A Nanobody on an Ester Cyclase: What Each Side Chain Does at the Interface

The most distinctive residue of this site is an arginine, carried on a loop of the target. It is a positive charge in a neighborhood that also offers phenylalanines, histidines and a scattering of acids. The target is ester cyclase from a Chloroflexota bacterium, and the sequence used may be one domain of it.

Target sequence: MSAEENAALVRRYFAECVARLGGPDRDRALALADELLTDDFVMFYNNDTDEEAGHGRTHHKAFLVTHARNFPDDHWTVEALVAEGDTVACRWRIQSKHARTGSSIDVRAADFFRVRDGRLAELRRFLDFKGLDQQKVRPRT
Starting nanobody, numbered sequentially along the chain: DVQLVESGGGLVQPGGSLRLSCAASESIYSWKTVAWYRQGPGEQRELVAVILSGWLEDYADSVKGRFTISRDNAKNMVYLLMSNLRPEDTAVYYCNRGEGGPWGQGTQVTVSS

Here is the predicted structure of the unmutated complex.
């Protein structure tokens, strides 16, 4: 697939899958994950080893559901995206409130996707967990 | 091997509260999963609460709204705040990385009948 088609695939993942899990379209969003992700999809955070990574499309769908439960009503923005070959890199921002604490969060991360056979096969996410943990427990604003 | 030491258990009346602590022998900053399990008399060990992907919380249905898992990475501590305790919460409680690591001795929680 072209770099433009690969970029479009990543934009669909965020806009139509991830962003829709907290609302009435959740079942459709989860069904879309079956179309967008390879069966053996793998997600890494930061310096995860292969053993530490989240393996499988089913595992990733469960991760996304848990994320939406912790951060209902999140606002996702893809701030930058570049694509070359089978690699798509993006920087995104999420603005939300943590469901348990009510604290506002405003977090940026960088994602590197690999595309295989027209589907997302790998995601490596670089995210500052220490900063996120600090925002999660701040007094409400 | 990492050592995890549970504490804070005790005897409490129904409706009461306890805070369990789990001290780790190393930095937990990079840990993706931390969890609390429990085992009641004659029961299998069950997952009670978990932090996944470093920050996402999930709970067994039996404890939702009553228990809160948290972590203090600076102190290498994992916590379970238990409120509105019931007799069926009586168990030995264990913390773990969620990867099948060794189990500690746990901490006993007894909710009086």
């Amino acid at each position: 697939m072209s770099a433009e088609e690969n970029a479009a695939l990543v934009r669909r993942y965020f806009a139509e899958c991830v962003a829709r899990l907290g609302g009435p379209d959740r079942d459709r969003a989860l069904a879309l994950a079956d179309e967008l992700l390879t069966d053996d999809f793998v997600m890494f955070y930061n310096n995860d080893t292969d053993e530490e990574a989240g393996h499988g499309r089913t595992h990733h769908k469960a991760f996304l559901v848990t994320h939406a439960r912790n951060f209902p009503d999140d606002h996702w923005t893809v701030e930058a995206l570049v694509a070359e070959g089978d690699t798509v890199a993006c920087r995104w921002r999420i603005q939300s409130k943590h469901a348990r604490t009510g604290s506002s969060i405003d977090v940026r991360a960088a994602d590197f996707f690999r595309v295989r056979d027209g589907r997302l096969a790998e995601l490596r996410r670089f995210l500052d967990f220490k900063g996120l943990d600090q925002q999660k427990v701040r007094p409400r604003t | 091997d990492v050592q995890l030491v549970e504490s804070g258990g005790g005897l409490v009346q129904p409706g009461g509260s306890l805070r369990l602590s789990c001290a780790a022998s190393e930095s937990i900053y990079s840990w993706k999963t931390v969890a609390w399990y429990r085992q009641g008399p004659g029961e299998q060990r069950e997952l009670v609460a978990v932090i996944l992907s470093g920050w996402l919380e999930d709970y067994a249905d039996s404890v939702k709204g009553r228990f809160t898992i948290s972590r203090d990475n600076a102190k290498n501590m994992v916590y379970l705040l238990m409120s509105n305790l019931r007799p069926e919460d009586t168990a030995v409680y264990y913390c773990n990385r969620g990867e099948g690591g060794p189990w500690g001795q746990g901490t006993q929680v007894t909710v009086s009948s």

The arginine is Arg100 of the target. In the starting model, Glu57 of the binder formed a salt bridge with it. Glu57 lies in CDR2, the loop that supplied most of the interface. Beside it, the binder's Trp55 and Leu56 packed on the target's Phe71, and Asp58 paired with Arg69. From CDR1, Tyr29 packed on Lys130 and Lys32 formed a salt bridge with Asp48. CDR3 made little steady contact. Every structure and every verdict on binding below was computed; none was measured in the laboratory.

Round 1. Three neighboring CDR2 residues were replaced together: Leu56Ile, Glu57Asp and Asp58Trp. The variant's predicted binding to the target fell far below that of the current lead, so the starting design stayed in place. There, Leu56 packed on the target's Phe63, Thr66, His67, Asn70 and Phe71. Glu57 made salt bridges with Arg100 and Lys136 and a backbone hydrogen bond to Asn70, while Asp58 paired with Arg69. The variant's pose was too uncertain to show what replaced these contacts. Tryptophan has no charge to offer Arg69, which may have contributed, but the three replacements cannot be separated.

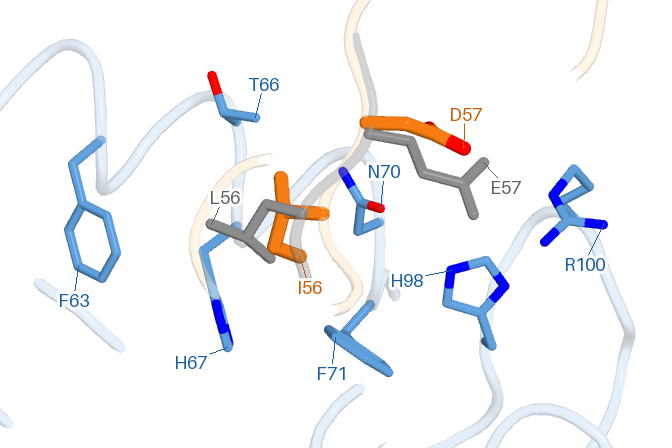
Leu56Ile and Glu57Asp laid onto the earlier design's pose, near target residues Phe63, His67, Asn70, Phe71 and Arg100, with old side chains gray, new ones orange and the target's residues blue. The close-ups each come from a single predicted structure, whose polar contacts are dashed; only those that persist from model to model count as bonds in the text.

Round 2. Within the binder, the combined change Tyr29Ala, Leu56Asn and Gly100His was predicted to increase affinity for the target, a plain gain, and the variant became the current lead. Ala29 still packed on Lys130. Asn56 lost Leu56's packing on Phe63, Thr66 and Phe71, but kept His67 and Asn70 and added a hydrogen bond to His67. In CDR3, His100 just grazed Glu51, where glycine had made no steady contact. Nearby, the binder's Ser53 gained a hydrogen bond to Tyr45. The new polar bonds may have offset the lost packing, though no single replacement can be credited.

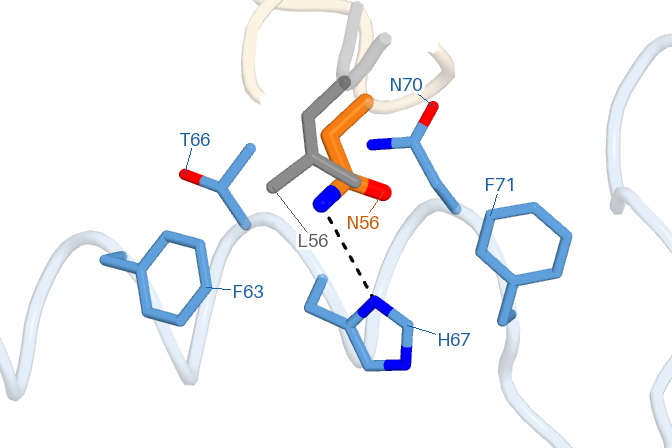
Leu56Asn near target residues Phe63, Thr66, His67, Asn70 and Phe71.

Round 3. The next variant carried Ser53Trp, Trp55Leu and Asn56Thr, all in CDR2. Set against the current lead, it was predicted to be a far weaker binder of the target, and the lead was kept. In that lead, Ser53 hydrogen-bonded to Tyr45, and Asn56 did the same with His67. Trp55 packed on Phe71, His98, Ser103, Leu132 and Lys136, with a backbone hydrogen bond to His98. No reliable pose emerged for the variant, so the fate of these contacts is unknown. Tryptophan is much bulkier than serine and may not have fitted at position 53.

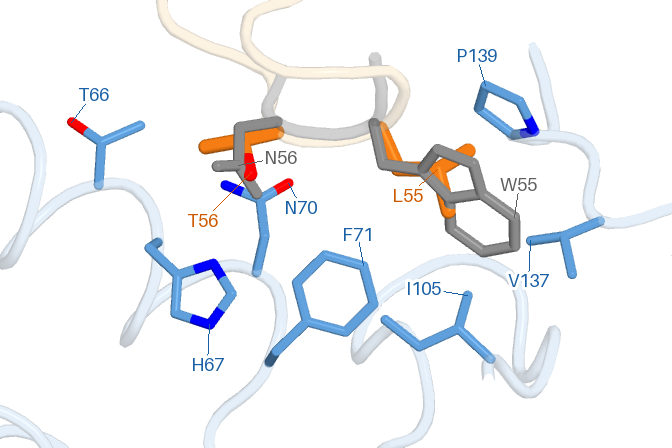
Trp55Leu and Asn56Thr near target residues Thr66, His67, Asn70, Phe71 and Ile105.

Round 4. Introduce Ser53Ala alone, and what the model gave was a plain improvement in binding; this variant became the current lead. Ser53 had hydrogen-bonded to the target's Tyr45. Ala53 gave up that bond and packed on Tyr45 and Phe129 instead. Around it, the binder's Lys32 gained a hydrogen bond to the backbone of Glu52, and Leu52 now packed on Phe63, while Trp55 lost its packing on Leu132. Because this was a single replacement, the gain belongs to it. A small nonpolar side chain probably suits these aromatic neighbors better than a polar one.

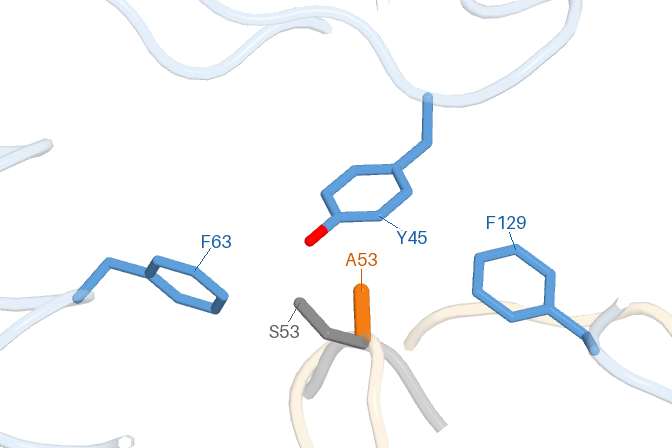
Ser53Ala near target residues Tyr45, Phe63 and Phe129.

Round 5. Now, when it came to Ser30Thr with Leu52Val, predicted binding to the target stayed about where it was, and the lead was not changed. Thr30, in CDR1, grazed Phe129 just as Ser30 had. Val52 kept Leu52's packing on Phe63, probably because it too is nonpolar. Small shifts followed elsewhere: the binder's Ala53 exchanged Phe129 for Phe63, and Trp55 regained Leu132 but lost a hydrogen bond to His98.

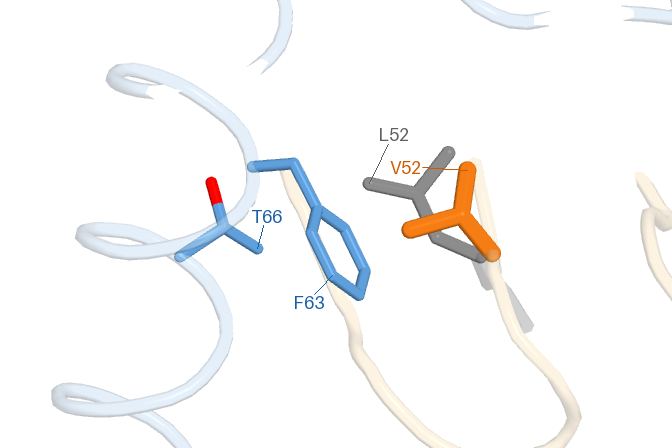
Leu52Val near target residues Phe63 and Thr66.

Round 6. The variant combined Leu52Met and Glu57Ile; its predicted affinity decreased steeply relative to the current lead, which was retained. Leu52 had packed on Phe63. Glu57 had packed on Arg100, formed a salt bridge with it, and made a backbone hydrogen bond to Asn70. The new arrangement could not be modelled with confidence. Isoleucine cannot answer Arg100's charge, a likely part of the loss, but the pairing with Leu52Met leaves the shares unknown.

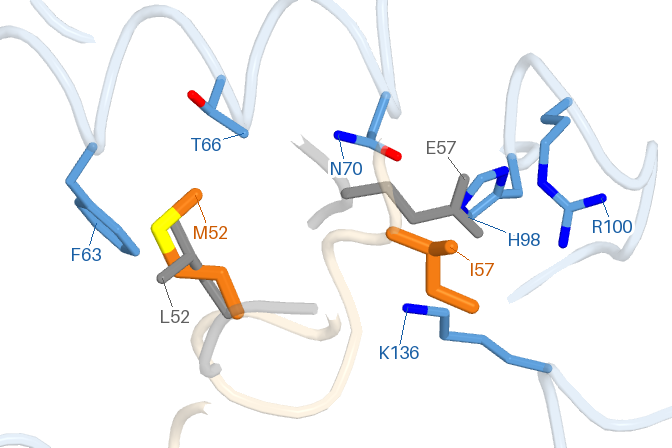
Glu57Ile and Leu52Met near target residues Phe63, Asn70, Arg100 and Lys136.

Round 7. The variant with Leu52Tyr and Ala53Met was predicted to underperform the current lead by a wide margin, and the lead stood. Tyr52 packed on Thr66 rather than on Phe63. Met53 kept Ala53's contacts with Tyr45 and Phe129 and added Phe63. The binder's Trp55 lost a hydrogen bond to His98 and its packing on Thr101. These modest changes do not account for so large a fall. Both new side chains are larger than the old ones, so crowding is possible but unproven.

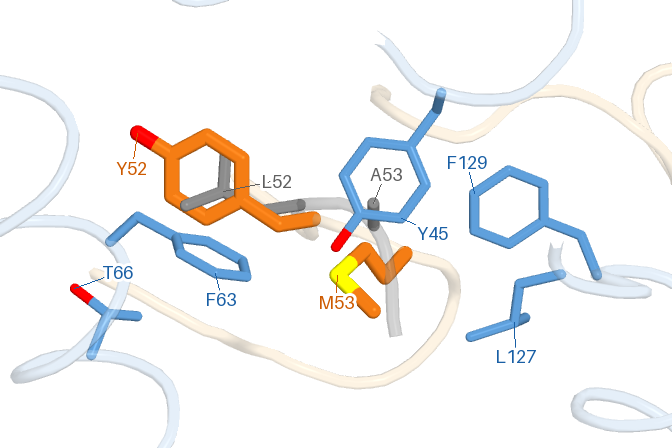
Ala53Met and Leu52Tyr near target residues Tyr45, Phe63, Thr66 and Phe129.

Round 8. Within the binder, the joint change Gly54Ser, Asn56Pro and Asp58Asn was predicted to decrease affinity for the target greatly, and the lead was kept. Gly54 had only brushed Phe71, Phe129 and Leu132. Asn56 had hydrogen-bonded to His67 and packed on it and on Asn70. Asp58 had packed on Thr66 and formed a salt bridge with Arg69. The variant's own contacts could not be placed dependably. Asparagine is neutral and cannot replace that salt bridge, which may explain some of the loss.

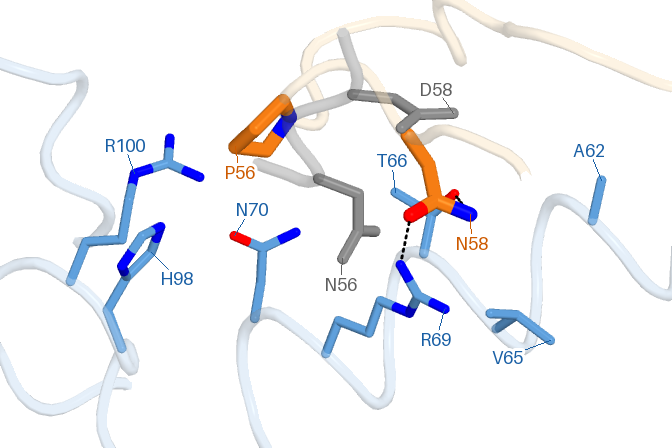
Asn56Pro and Asp58Asn near target residues Thr66, Arg69, Asn70 and Arg100.

Round 9. The Ala29Val and Trp55Leu variant, set against the current lead, was predicted to be a plainly stronger binder of the target, and it took over as lead. Ala29 no longer had a steady contact by this stage, whereas Val29 packed on Lys130 and Asp133. Leu55 kept Trp55's packing on Phe71, Ile105 and Lys136 and the backbone hydrogen bond to His98. It gained Leu132 but gave up Thr101, Ser103 and the other contacts with His98. Valine's larger nonpolar surface may have helped, though Trp55Leu came with it.

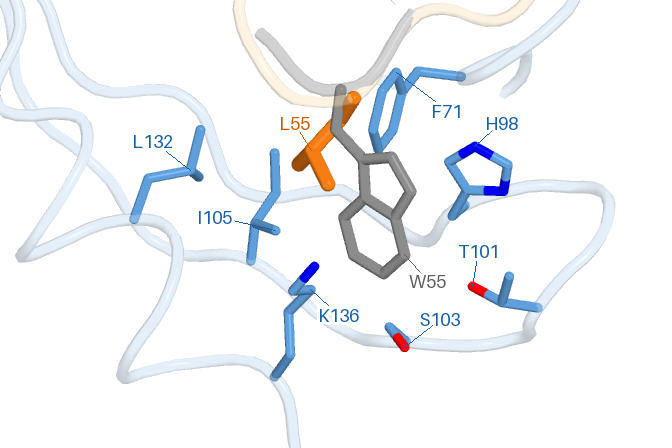
Trp55Leu near target residues Phe71, His98, Ile105, Leu132 and Lys136.

Round 10. Introduce Val29Ser, Ala53Gly, Leu55Trp and Asn56Leu together, and what the model gave was a large decline in binding. The lead was unchanged. Ser29 merely skimmed Phe129 and Lys130, losing Val29's packing on Lys130 and Asp133. Gly53 lost Ala53's packing on Tyr45 and Phe63. Trp55 kept most of Leu55's contacts but not Lys136. Leu56 gained Phe63 and Phe71 while losing Asn56's hydrogen bond to His67. The packing lost at 29 and 53 may matter, since the new residues offer less nonpolar surface, but four replacements came together.

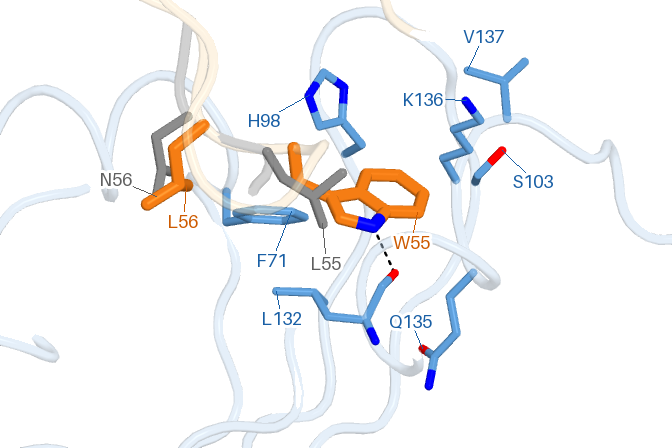
Leu55Trp and Asn56Leu near target residues Phe71, His98, Leu132 and Lys136.

Round 11. Now, when it came to Glu57Val, tested alone, predicted binding to the target got far worse, and the lead remained. Glu57 had packed on Arg100, formed a salt bridge with it, and made a backbone hydrogen bond to Asn70. The model offered no dependable view of Val57's contacts. With nothing else altered, the loss belongs to this position. The likeliest reason is that valine has no negative charge for Arg100.

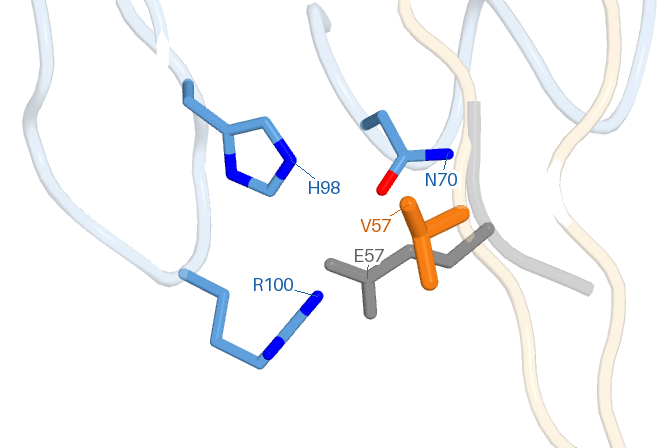
Glu57Val near target residues Asn70, His98 and Arg100.

Round 12. The variant carried Ser30Asn, Gly54Pro, Leu55Ile and Asn56Leu on the binder; predicted affinity increased plainly relative to the current lead, and this became the new one. Asn30 grazed Phe129, as Ser30 had. Pro54 packed on Phe129 and Leu132, which Gly54 had not done. Ile55 kept Phe71 and Leu132 but lost Ile105, Lys136 and the backbone hydrogen bond to His98. Leu56 exchanged Asn56's hydrogen bond to His67 for packing on Phe63 and Phe71, while still packing on His67 and Asn70. The added nonpolar contact may have outweighed the lost bonds, but the four contributions cannot be separated.

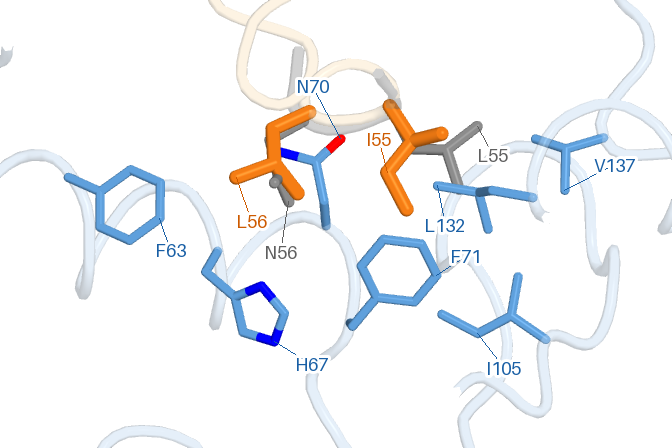
Leu55Ile and Asn56Leu near target residues Phe63, His67, Phe71, Ile105 and Leu132.

Round 13. The variant with Lys32Gly, Leu52Tyr, Ile55Leu and His100Arg was predicted to underperform the current lead by far, and the lead held. Lys32 had formed a salt bridge with Asp48, hydrogen-bonded to the backbone of Glu52, and packed on Tyr45, Asp48 and Phe129; Gly32 hardly met any of them. Tyr52 kept Phe63 and added His59, Ala62 and Thr66. Leu55 lost Leu132 but gained His98 and Lys136. The binder's new Arg100 left Glu51 and Glu52 for a salt bridge with Asp50 and contacts with His55. Glycine's lack of charge at position 32 may have been costly, though other changes accompanied it.

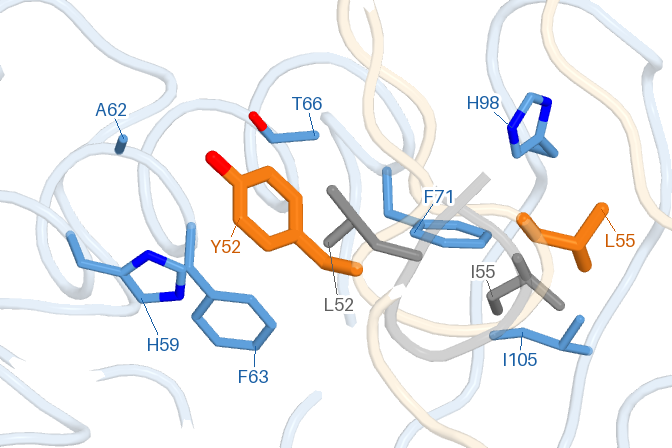
Ile55Leu and Leu52Tyr near target residues His59, Phe63, Thr66, Phe71 and His98.

Round 14. Within the binder, the single change Asn30Ala was predicted to leave affinity for the target about the same, and the lead kept Asn30. Both side chains only grazed Phe129. The binder's Ile55 gained packing on Lys136, with no clear benefit. A position with so little contact probably contributes little.

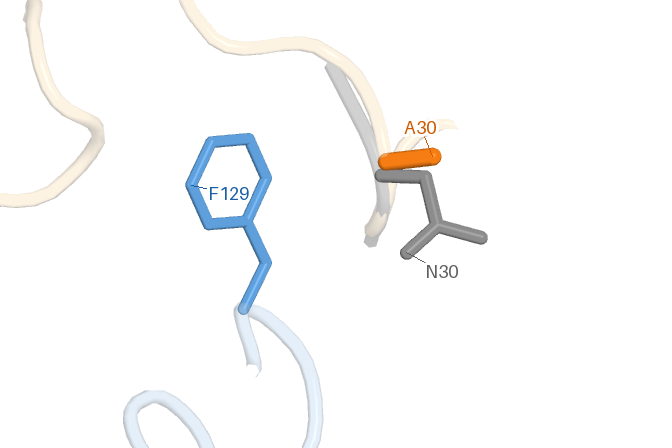
Asn30Ala near target residue Phe129.

Round 15. The Lys32Arg and Asp58Glu variant, set against the current lead, was predicted to be a weaker binder of the target, by a plain margin, and the lead was retained. Arg32 kept the salt bridge with Asp48, the hydrogen bond to the backbone of Glu52 and the packing on Tyr45 and Phe129, losing only its packing on Asp48. Glu58 kept the salt bridge with Arg69 and added a hydrogen bond to Thr66. Both charges were preserved, so the contacts do not explain the loss.

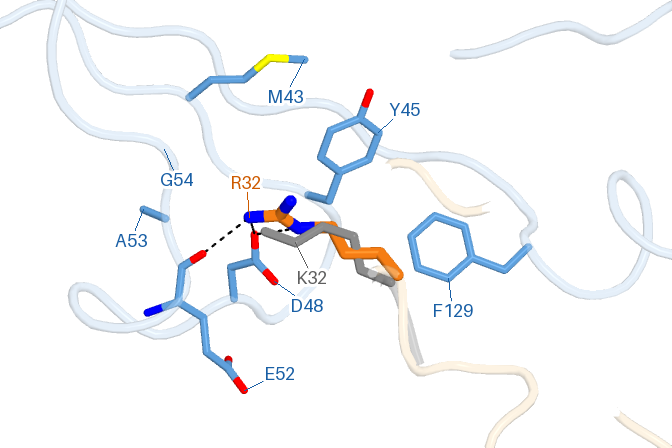
Lys32Arg near target residues Tyr45, Asp48, Glu52 and Phe129.

The best design overall was the lead set in round 12, predicted to bind far better than the starting nanobody. It differs from the start at positions 29, 30, 53, 54, 55 and 100; position 56 had returned to leucine.

Final sequence: DVQLVESGGGLVQPGGSLRLSCAASESIVNWKTVAWYRQGPGEQRELVAVILAPILEDYADSVKGRFTISRDNAKNMVYLLMSNLRPEDTAVYYCNRGEHGPWGQGTQVTVSS

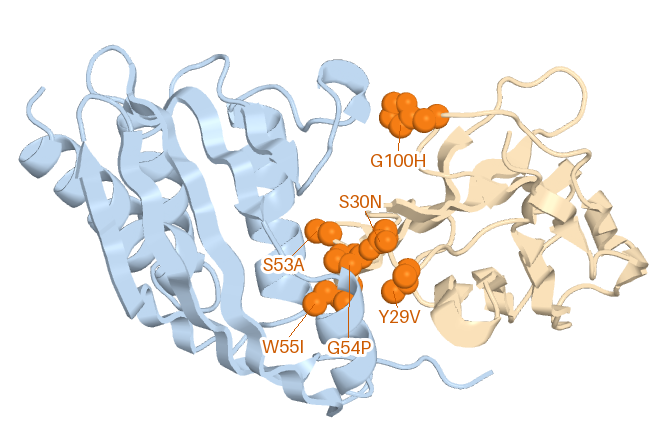
The whole final complex, with the target pale blue, the binder pale orange, and side chains that differ from the start shown as orange spheres.

What does this target want from a binder? The predictions most clearly favored glutamate at position 57, facing the target's Arg100. Valine alone was costly there, and aspartate and isoleucine appeared only in losing combinations. Position 53 favored alanine, small and nonpolar, beside Tyr45 and Phe63. Its gain over serine was isolated, while tryptophan, methionine and glycine all fell in mixed company.

The other lessons are less certain. Leucine at 52 suited Phe63, and valine seemed tolerated, but tyrosine lost in both of its combinations. At 55, a compact nonpolar residue facing Phe71 and Leu132 looked favorable, though leucine both won and lost there. Position 56 remained open, since leucine and asparagine each served in a lead. Valine at 29 and proline at 54 arrived with gains they shared with other replacements, as did histidine at 100, near Glu51 and Glu52.

Lysine at 32, facing Asp48, and aspartate at 58, facing Arg69, were best left alone; even replacements that kept the charge lost when made together. Position 30 appeared free to vary. On balance, the predictions favored keeping the charged pairs, filling the phenylalanine-rich surface with modest nonpolar side chains, and avoiding both bulk at 53 and the loss of negative charge at 57.